# Mutating a minibinder against a DUF2267 protein

The starting design is a helical minibinder of 76 residues, modelled against a DUF2267 domain-containing protein from Micromonosporaceae.

Target: MTDRTAYLELIRELAKGDAEAYRQRCEQLDEKGWDELGLVVGAAFFLAAQQRQMTFPDETSIIRFVAEARGEMAGTRFDLDPKVAEKLIAATTTGDTSELDDLDPNLIIESELLLLWRLLRPLSDDEMSRFLAEVDSLAEQWAVEE

Starting binder: MTKEEVEKFIKGLEKSKSPSRFGAFMFFLLVIPPDMKITEEQLDRLFDVMEEYNPDSPIFGKFDEEDYEYLKKYVV

A model of the two together, with the target as the first chain:
Amino acid sequence: MTDRTAYLELIRELAKGDAEAYRQRCEQLDEKGWDELGLVVGAAFFLAAQQRQMTFPDETSIIRFVAEARGEMAGTRFDLDPKVAEKLIAATTTGDTSELDDLDPNLIIESELLLLWRLLRPLSDDEMSRFLAEVDSLAEQWAVEE
Amino acid sequence: MTKEEVEKFIKGLEKSKSPSRFGAFMFFLLVIPPDMKITEEQLDRLFDVMEEYNPDSPIFGKFDEEDYEYLKKYVV
Repeated sequence: MTDRTAYLELIRELAKGDAEAYRQRCEQLDEKGWDELGLVVGAAFFLAAQQRQMTFPDETSIIRFVAEARGEMAGTRFDLDPKVAEKLIAATTTGDTSELDDLDPNLIIESELLLLWRLLRPLSDDEMSRFLAEVDSLAEQWAVEE
Repeated sequence: MTKEEVEKFIKGLEKSKSPSRFGAFMFFLLVIPPDMKITEEQLDRLFDVMEEYNPDSPIFGKFDEEDYEYLKKYVV
């Protein structure tokens, strides 16, 4: 019965582009703790990528998706590392996370957040609420399995 | 994101010294429309806020001079 609401709302606010709500949520998490950020963001990314999974039949499709995401970030302060993004998406399709073991955990979380910002923007409010409920369920499952 | 939302965000930063404020600021840089115009007064306030308290954020690091130079592109 872990309360993950703050992390789920952070993801919602990220997808909506609501900078002040996001800022207030970060402030809440400074008091609550950031302990589950990796778990919740990882679960969200896995589900979001899986729901797009029919578009990743091979490495070429993954490379194309990452190039499109990087194109959308052109002109911003952010640069998504293409190798990290490709490895992250590949892990969601294969279930094999071994290529992620050497990566900085913060780089993983940051890359997942940038990809989520792209993946979640098209969702309606109802789709987002259902998605976040699934994220909460998966995060609980993963937390229990440790 | 509207001009009113930009001012609201700046006021939010000015009111609170939170370790994660730079992470929120980086997100602001991600979502600000490329054609948004801010005033020189707003730029100065953002700089002052980040200069006053600039800890490492739990994500995205901390404010630096490149971030400040990037913001100048939005000033009329």

The binder's first two helices lie against the target between L14 and D30. A binder loop reaches target W34, F78 and E110, while acidic residues in and just before helix 4 pair with target R77. All structures and outcomes here come from computation, with no assay behind them.

Each mutant is compared with the parent sequence, the best design so far. Mutated residues always belong to the binder.

1. What does V49->A do in helix 3, where the valine has no lasting target contact? Prediction: The mutant comes out ahead and becomes the parent sequence. A49 also stays off the target. Contacts shift elsewhere, but they do not explain the gain.

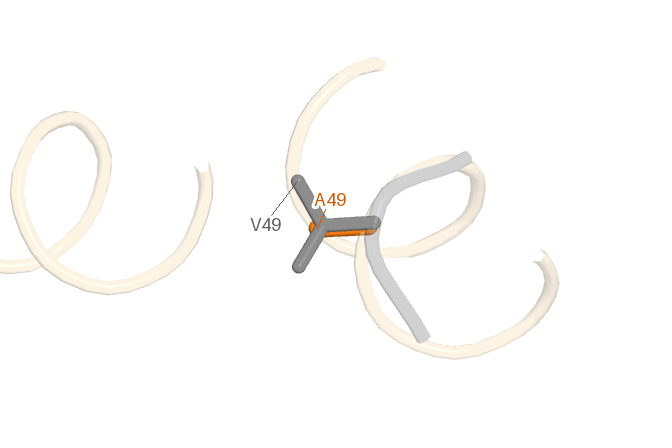
V49->A, with no target residue near enough to draw; close-ups show old side chains in gray, new ones in orange and target residues in blue. Throughout, dashed lines are the polar contacts of just the one model drawn; the discussion ignores those that don't recur across predictions.

2. What about F22->Q, M26->K and Y70->F together? F22 has no regular partner, M26 touches target F78, and Y70 rests on target T76 and R77. Prediction: This mutant is expected to be a stronger binder, and all three mutations carry forward. Q22 remains free, K26 keeps target F78, and F70 adds target G75. This comparison alone cannot assign the credit.

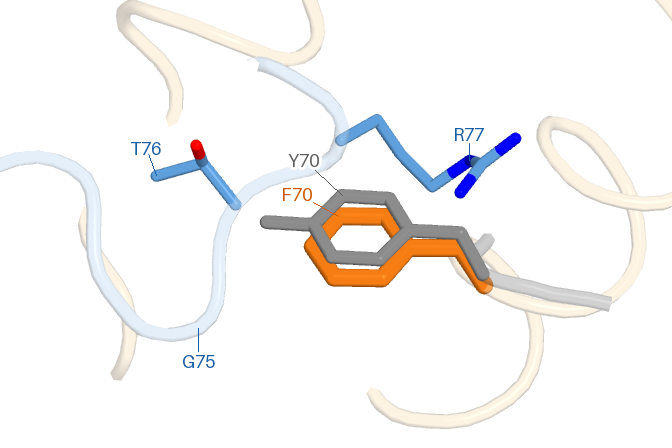
Y70->F beside target G75, T76 and R77.

3. What if K26->M and F70->Y restore the original residues against target F78 and G75 to R77? Prediction: The calculation finds little difference, and the parent sequence stays. M26 still meets target F78, while Y70 drops target G75. This points to F22->Q as the source of the previous gain, though no direct contact explains it.

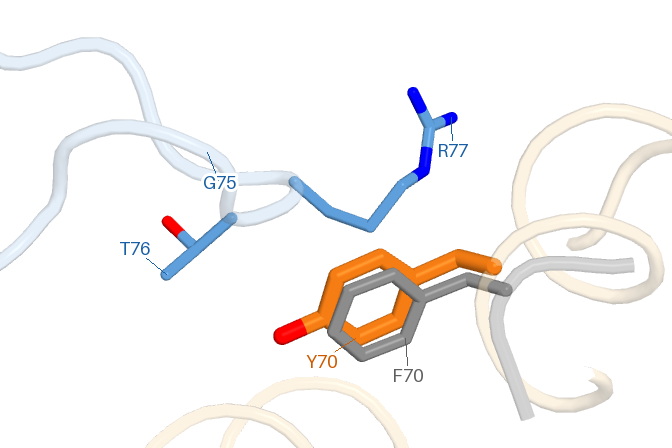
F70->Y beside target G75, T76 and R77.

4. How do F9->E, V31->M and D67->Q fare? F9 lies on target A19 and R23, V31 touches target G17, and D67 forms a salt bridge with target R77. Prediction: The mutant is strongly disfavored by the calculation, which cannot place it reliably. Losing an aromatic contact and a charge pair could both contribute.

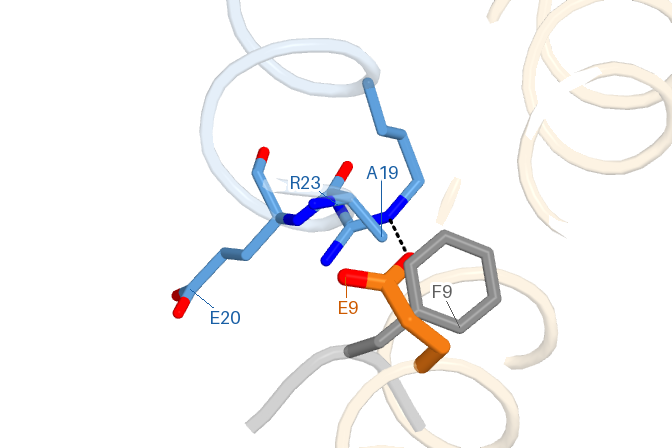
F9->E with target A19, E20 and R23.

5. What follows from I59->E, F60->Y and D67->F? Loop residue I59 touches target W34 and L113, F60 sits among target F78, E110, L113 and L114, and D67 pairs with target R77. Prediction: Binding is predicted to be much weaker. Both loop residues lose their hold, and F67 touches target R77 without a salt bridge. The largely hydrophobic patch probably suits the more polar loop poorly.

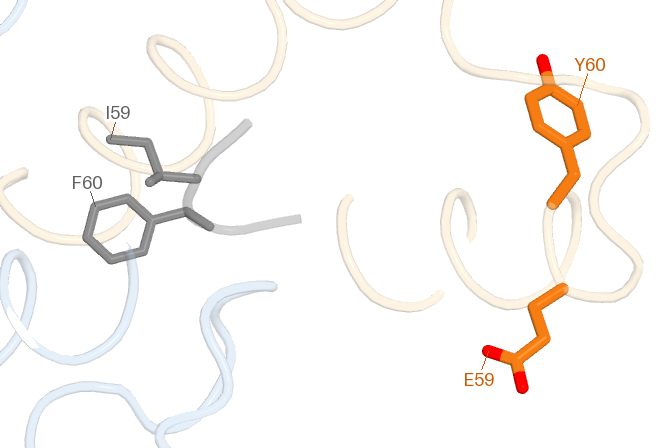
F60->Y and I59->E, with the old binder overlaid on the new pose and no target residue near enough to draw.

6. What happens with F9->L, F27->L and I59->Y? F9 covers target A19 and R23, F27 in helix 2 nestles among target L14, G17, A19 and Y22, and I59 meets target W34 and L113. Prediction: This mutant comes out far behind. L9 retains only target R23, L27 only target Y22, and Y59 moves to target L37 and I109. The leucines may be too small to replace the rings.

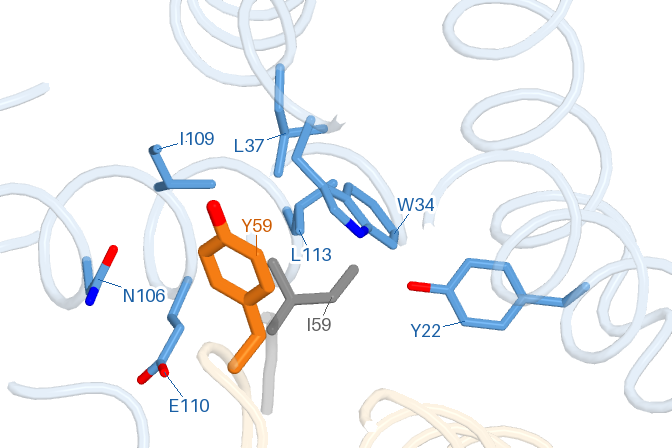
I59->Y amid target residues including W34, L37, I109 and L113.

7. What does L13->D do in helix 1, where the leucine leans on target R23? Prediction: The mutation is predicted to destabilize the complex. D13 only grazes the arginine, despite their opposite charges. This position probably needs to cover the arginine's hydrocarbon stem, which a short, charged aspartate does poorly.

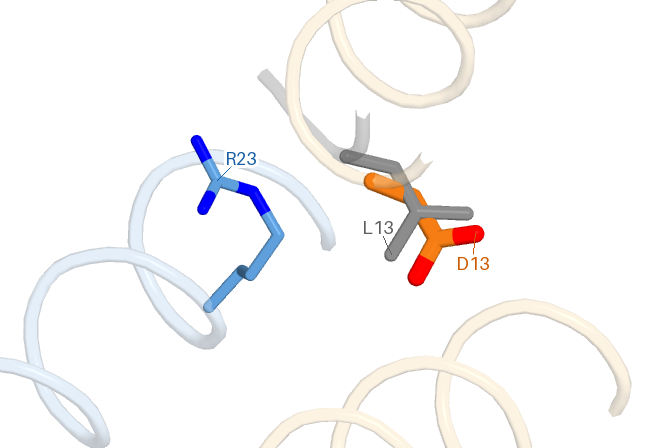
L13->D beside target R23.

8. How about K26->W and F27->Y, where K26 touches target F78 and F27 contacts target L14, G17, A19 and Y22? Prediction: Expected binding is about the same, so neither is kept. W26 adds target E110, L113 and L114. Y27 preserves the ring contacts and hydrogen bonds to the backbone of target E13, L14 and G17. Lost contacts at binder P58 and I59 may offset these additions.

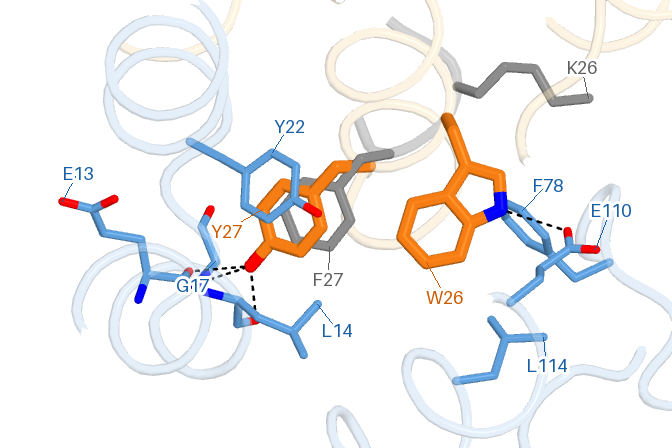
F27->Y and K26->W with target residues including L14, Y22, F78 and E110.

9. What comes of the loop mutations S16->T and K62->D? S16 brushes target R23 and E27, and K62 has no consistent partner. Prediction: The mutant draws level with the parent sequence, which stays. T16 hydrogen bonds to target E27, perhaps merely replacing bonds to water, and D62 stays clear of the target.

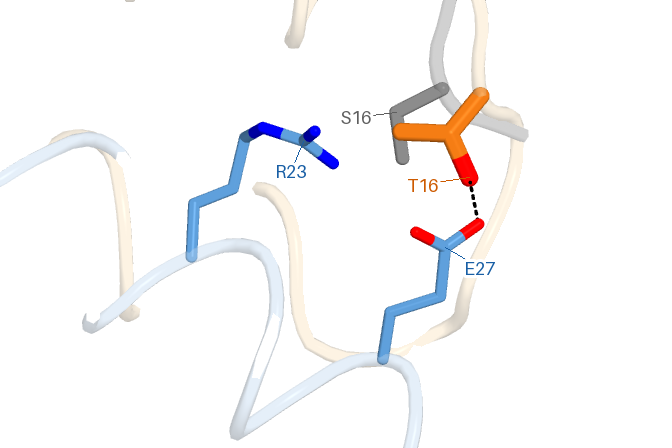
S16->T near target R23 and E27.

10. Does E40->Q matter, at a helix 3 position off the interface? Prediction: It is neither favored nor disfavored, and is dropped. Q40 also makes no lasting contact, suggesting this charge matters little.

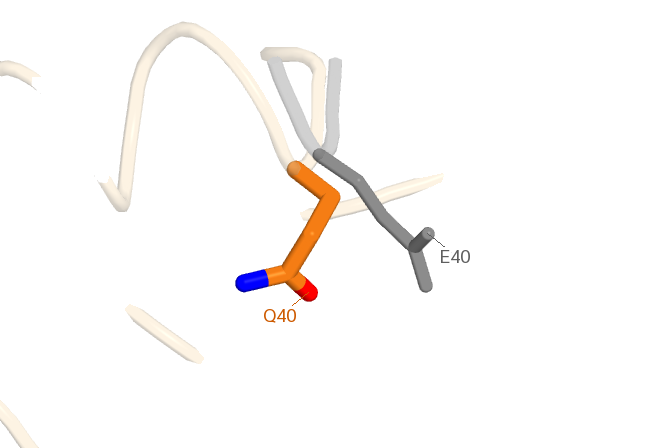
E40->Q, with no target residue within drawing range.

11. What do F9->L, G12->I and I59->E do together? F9 contacts target A19 and R23, G12 skims target E20 and R23, and I59 touches target W34 and L113. Prediction: A far weaker binder is expected, and no dependable pose emerges. A lost ring, crowding at position 12 or a charge in a hydrophobic patch could each be responsible.

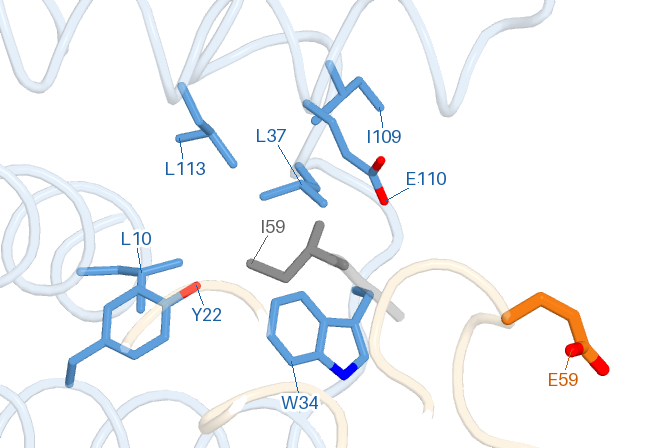
I59->E overlaid on the parent sequence's pose, near target residues including W34, E110 and L113.

12. What about F9->V, L13->Q and P19->R? F9 and L13 share target R23, F9 also touches target A19, and P19 rests on target D30. Prediction: The calculation heavily disfavors this mutant. V9 and Q13 hardly reach the target, and R19 makes a backbone hydrogen bond to target D30 but no salt bridge. Lost hydrophobic contact along helix 1 is a likely cause.

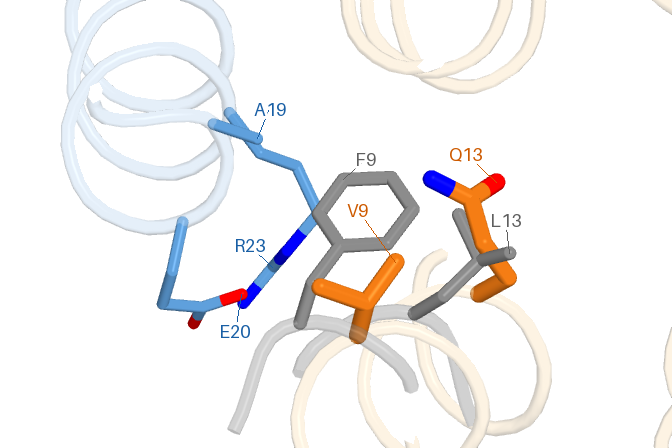
F9->V and L13->Q facing target A19, E20 and R23.

13. How do F9->M and G12->I compare, given that F9 lies on target A19 and R23 and G12 just reaches target E20 and R23? Prediction: The pair is predicted to bind much more weakly. M9 touches all three residues and I12 meets target R23, but binder K8 and F28 lose their contacts with target E20 and A19. Added bulk or the missing ring may alter how the helices sit.

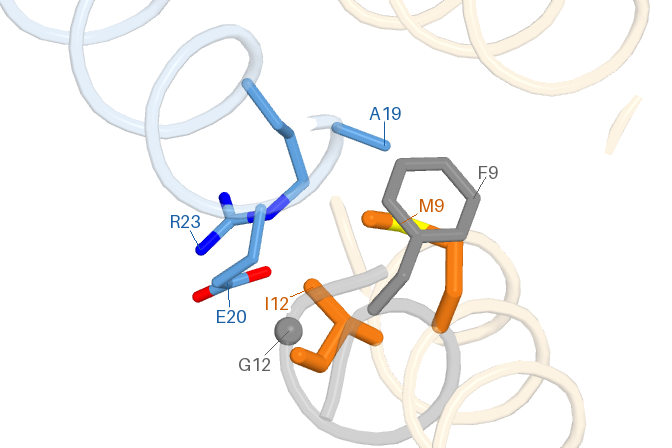
F9->M and G12->I facing target A19, E20 and R23.

14. What is the effect of P34->K and K62->N, at loop positions with no persistent target contact? Prediction: The mutant is predicted to bind more tightly and becomes the parent sequence. K34 only brushes target A74, and N62 remains free. Binder L30 gains target T76, while binder K26 nears the like-charged target R77. These shifts do not clearly explain the gain or single out either mutation.

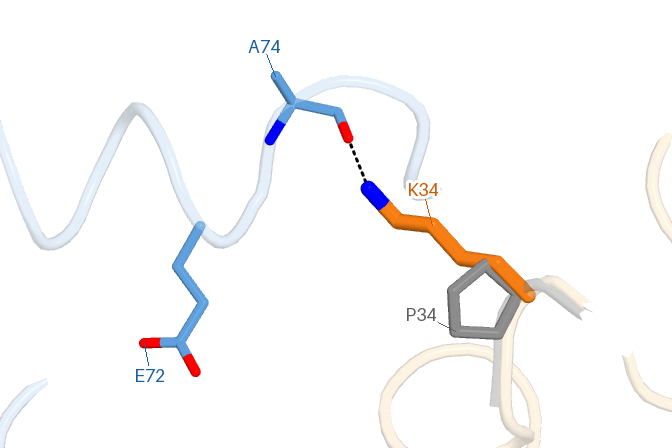
P34->K near target E72 and A74.

15. What do K8->R and F27->L change, where K8 touches target E20 and F27 meets target L14, G17, A19 and Y22? Prediction: They are predicted to destabilize the complex greatly. R8 keeps its partner, but L27 loses target G17 and A19, making the missing ring the likelier cause.

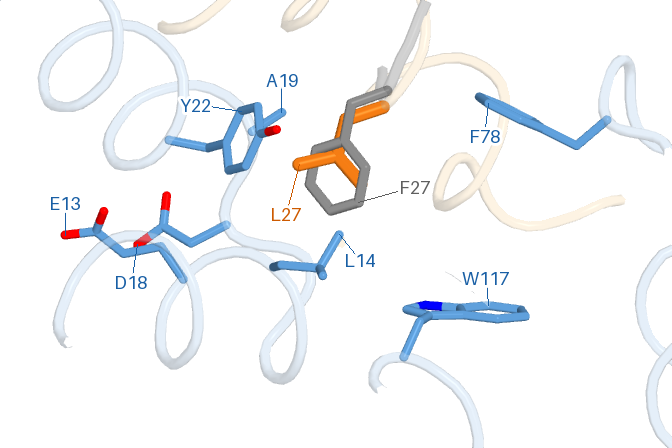
F27->L among target residues including L14, A19 and Y22.

16. How do G12->I, S16->A and F60->Y fare? G12 grazes target E20 and R23, S16 now hydrogen bonds to target E27, and F60 contacts target F78, E110 and L113. Prediction: The mutant falls far behind, with no trustworthy pose. G12->I and F60->Y both appear in earlier large losses, but neither is tested alone.

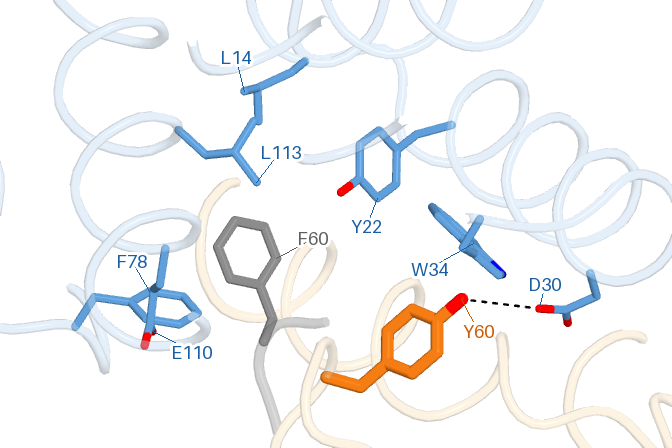
F60->Y with target residues including W34, F78, E110 and L113.

17. What does F70->Y do by itself, where the ring lies on target G75, T76 and R77? Prediction: Computed binding is essentially unchanged, and the parent sequence stays. Y70 keeps target T76 and R77, so either ring seems to serve.

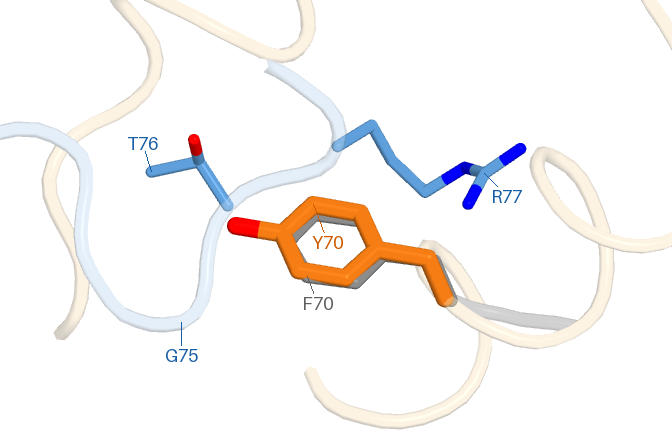
F70->Y against target G75, T76 and R77.

The best design is mutant 14, which carries F22->Q, M26->K, P34->K, V49->A, K62->N and Y70->F. It has a confidently modelled interface and is predicted to bind far more tightly than the start.

Final binder: MTKEEVEKFIKGLEKSKSPSRQGAFKFFLLVIPKDMKITEEQLDRLFDAMEEYNPDSPIFGNFDEEDYEFLKKYVV

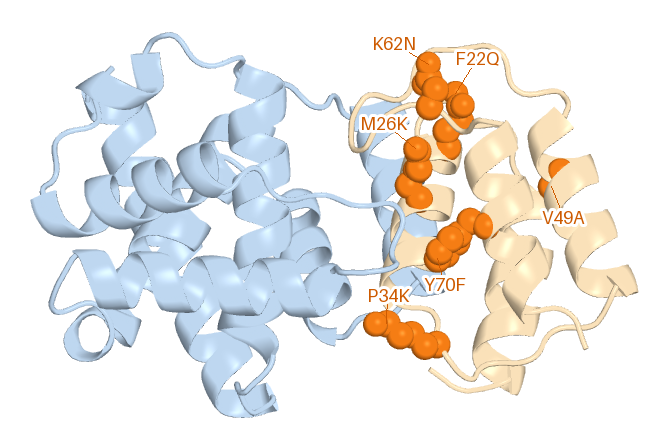
The final complex, with the target pale blue, the binder pale orange and side chains that differ from the start as orange spheres.

Against this target, the predictions favor keeping the binder's hydrophobic contacts: F9 and L13 around target R23, an aromatic ring at position 27 beside target L14 and Y22, and I59 and F60 on the patch around target W34, F78 and L113. Of these, only L13 is mutated alone, so the rest are inferred from combinations. The best model also retains hydrogen bonds from binder S18 and S20 to target D30, and salt bridges from binder D64, E66 and D67 to target R77.

Binder position 26 tolerates varied side chains, and position 70 takes phenylalanine or tyrosine. The calculation disfavors aspartate at 13, along with combinations that remove the ring at 9 or 27, put isoleucine at 12, or make 59 and 60 more polar. The predicted gains seem to come from the rim of the interface or beyond it, with the central contacts left in place.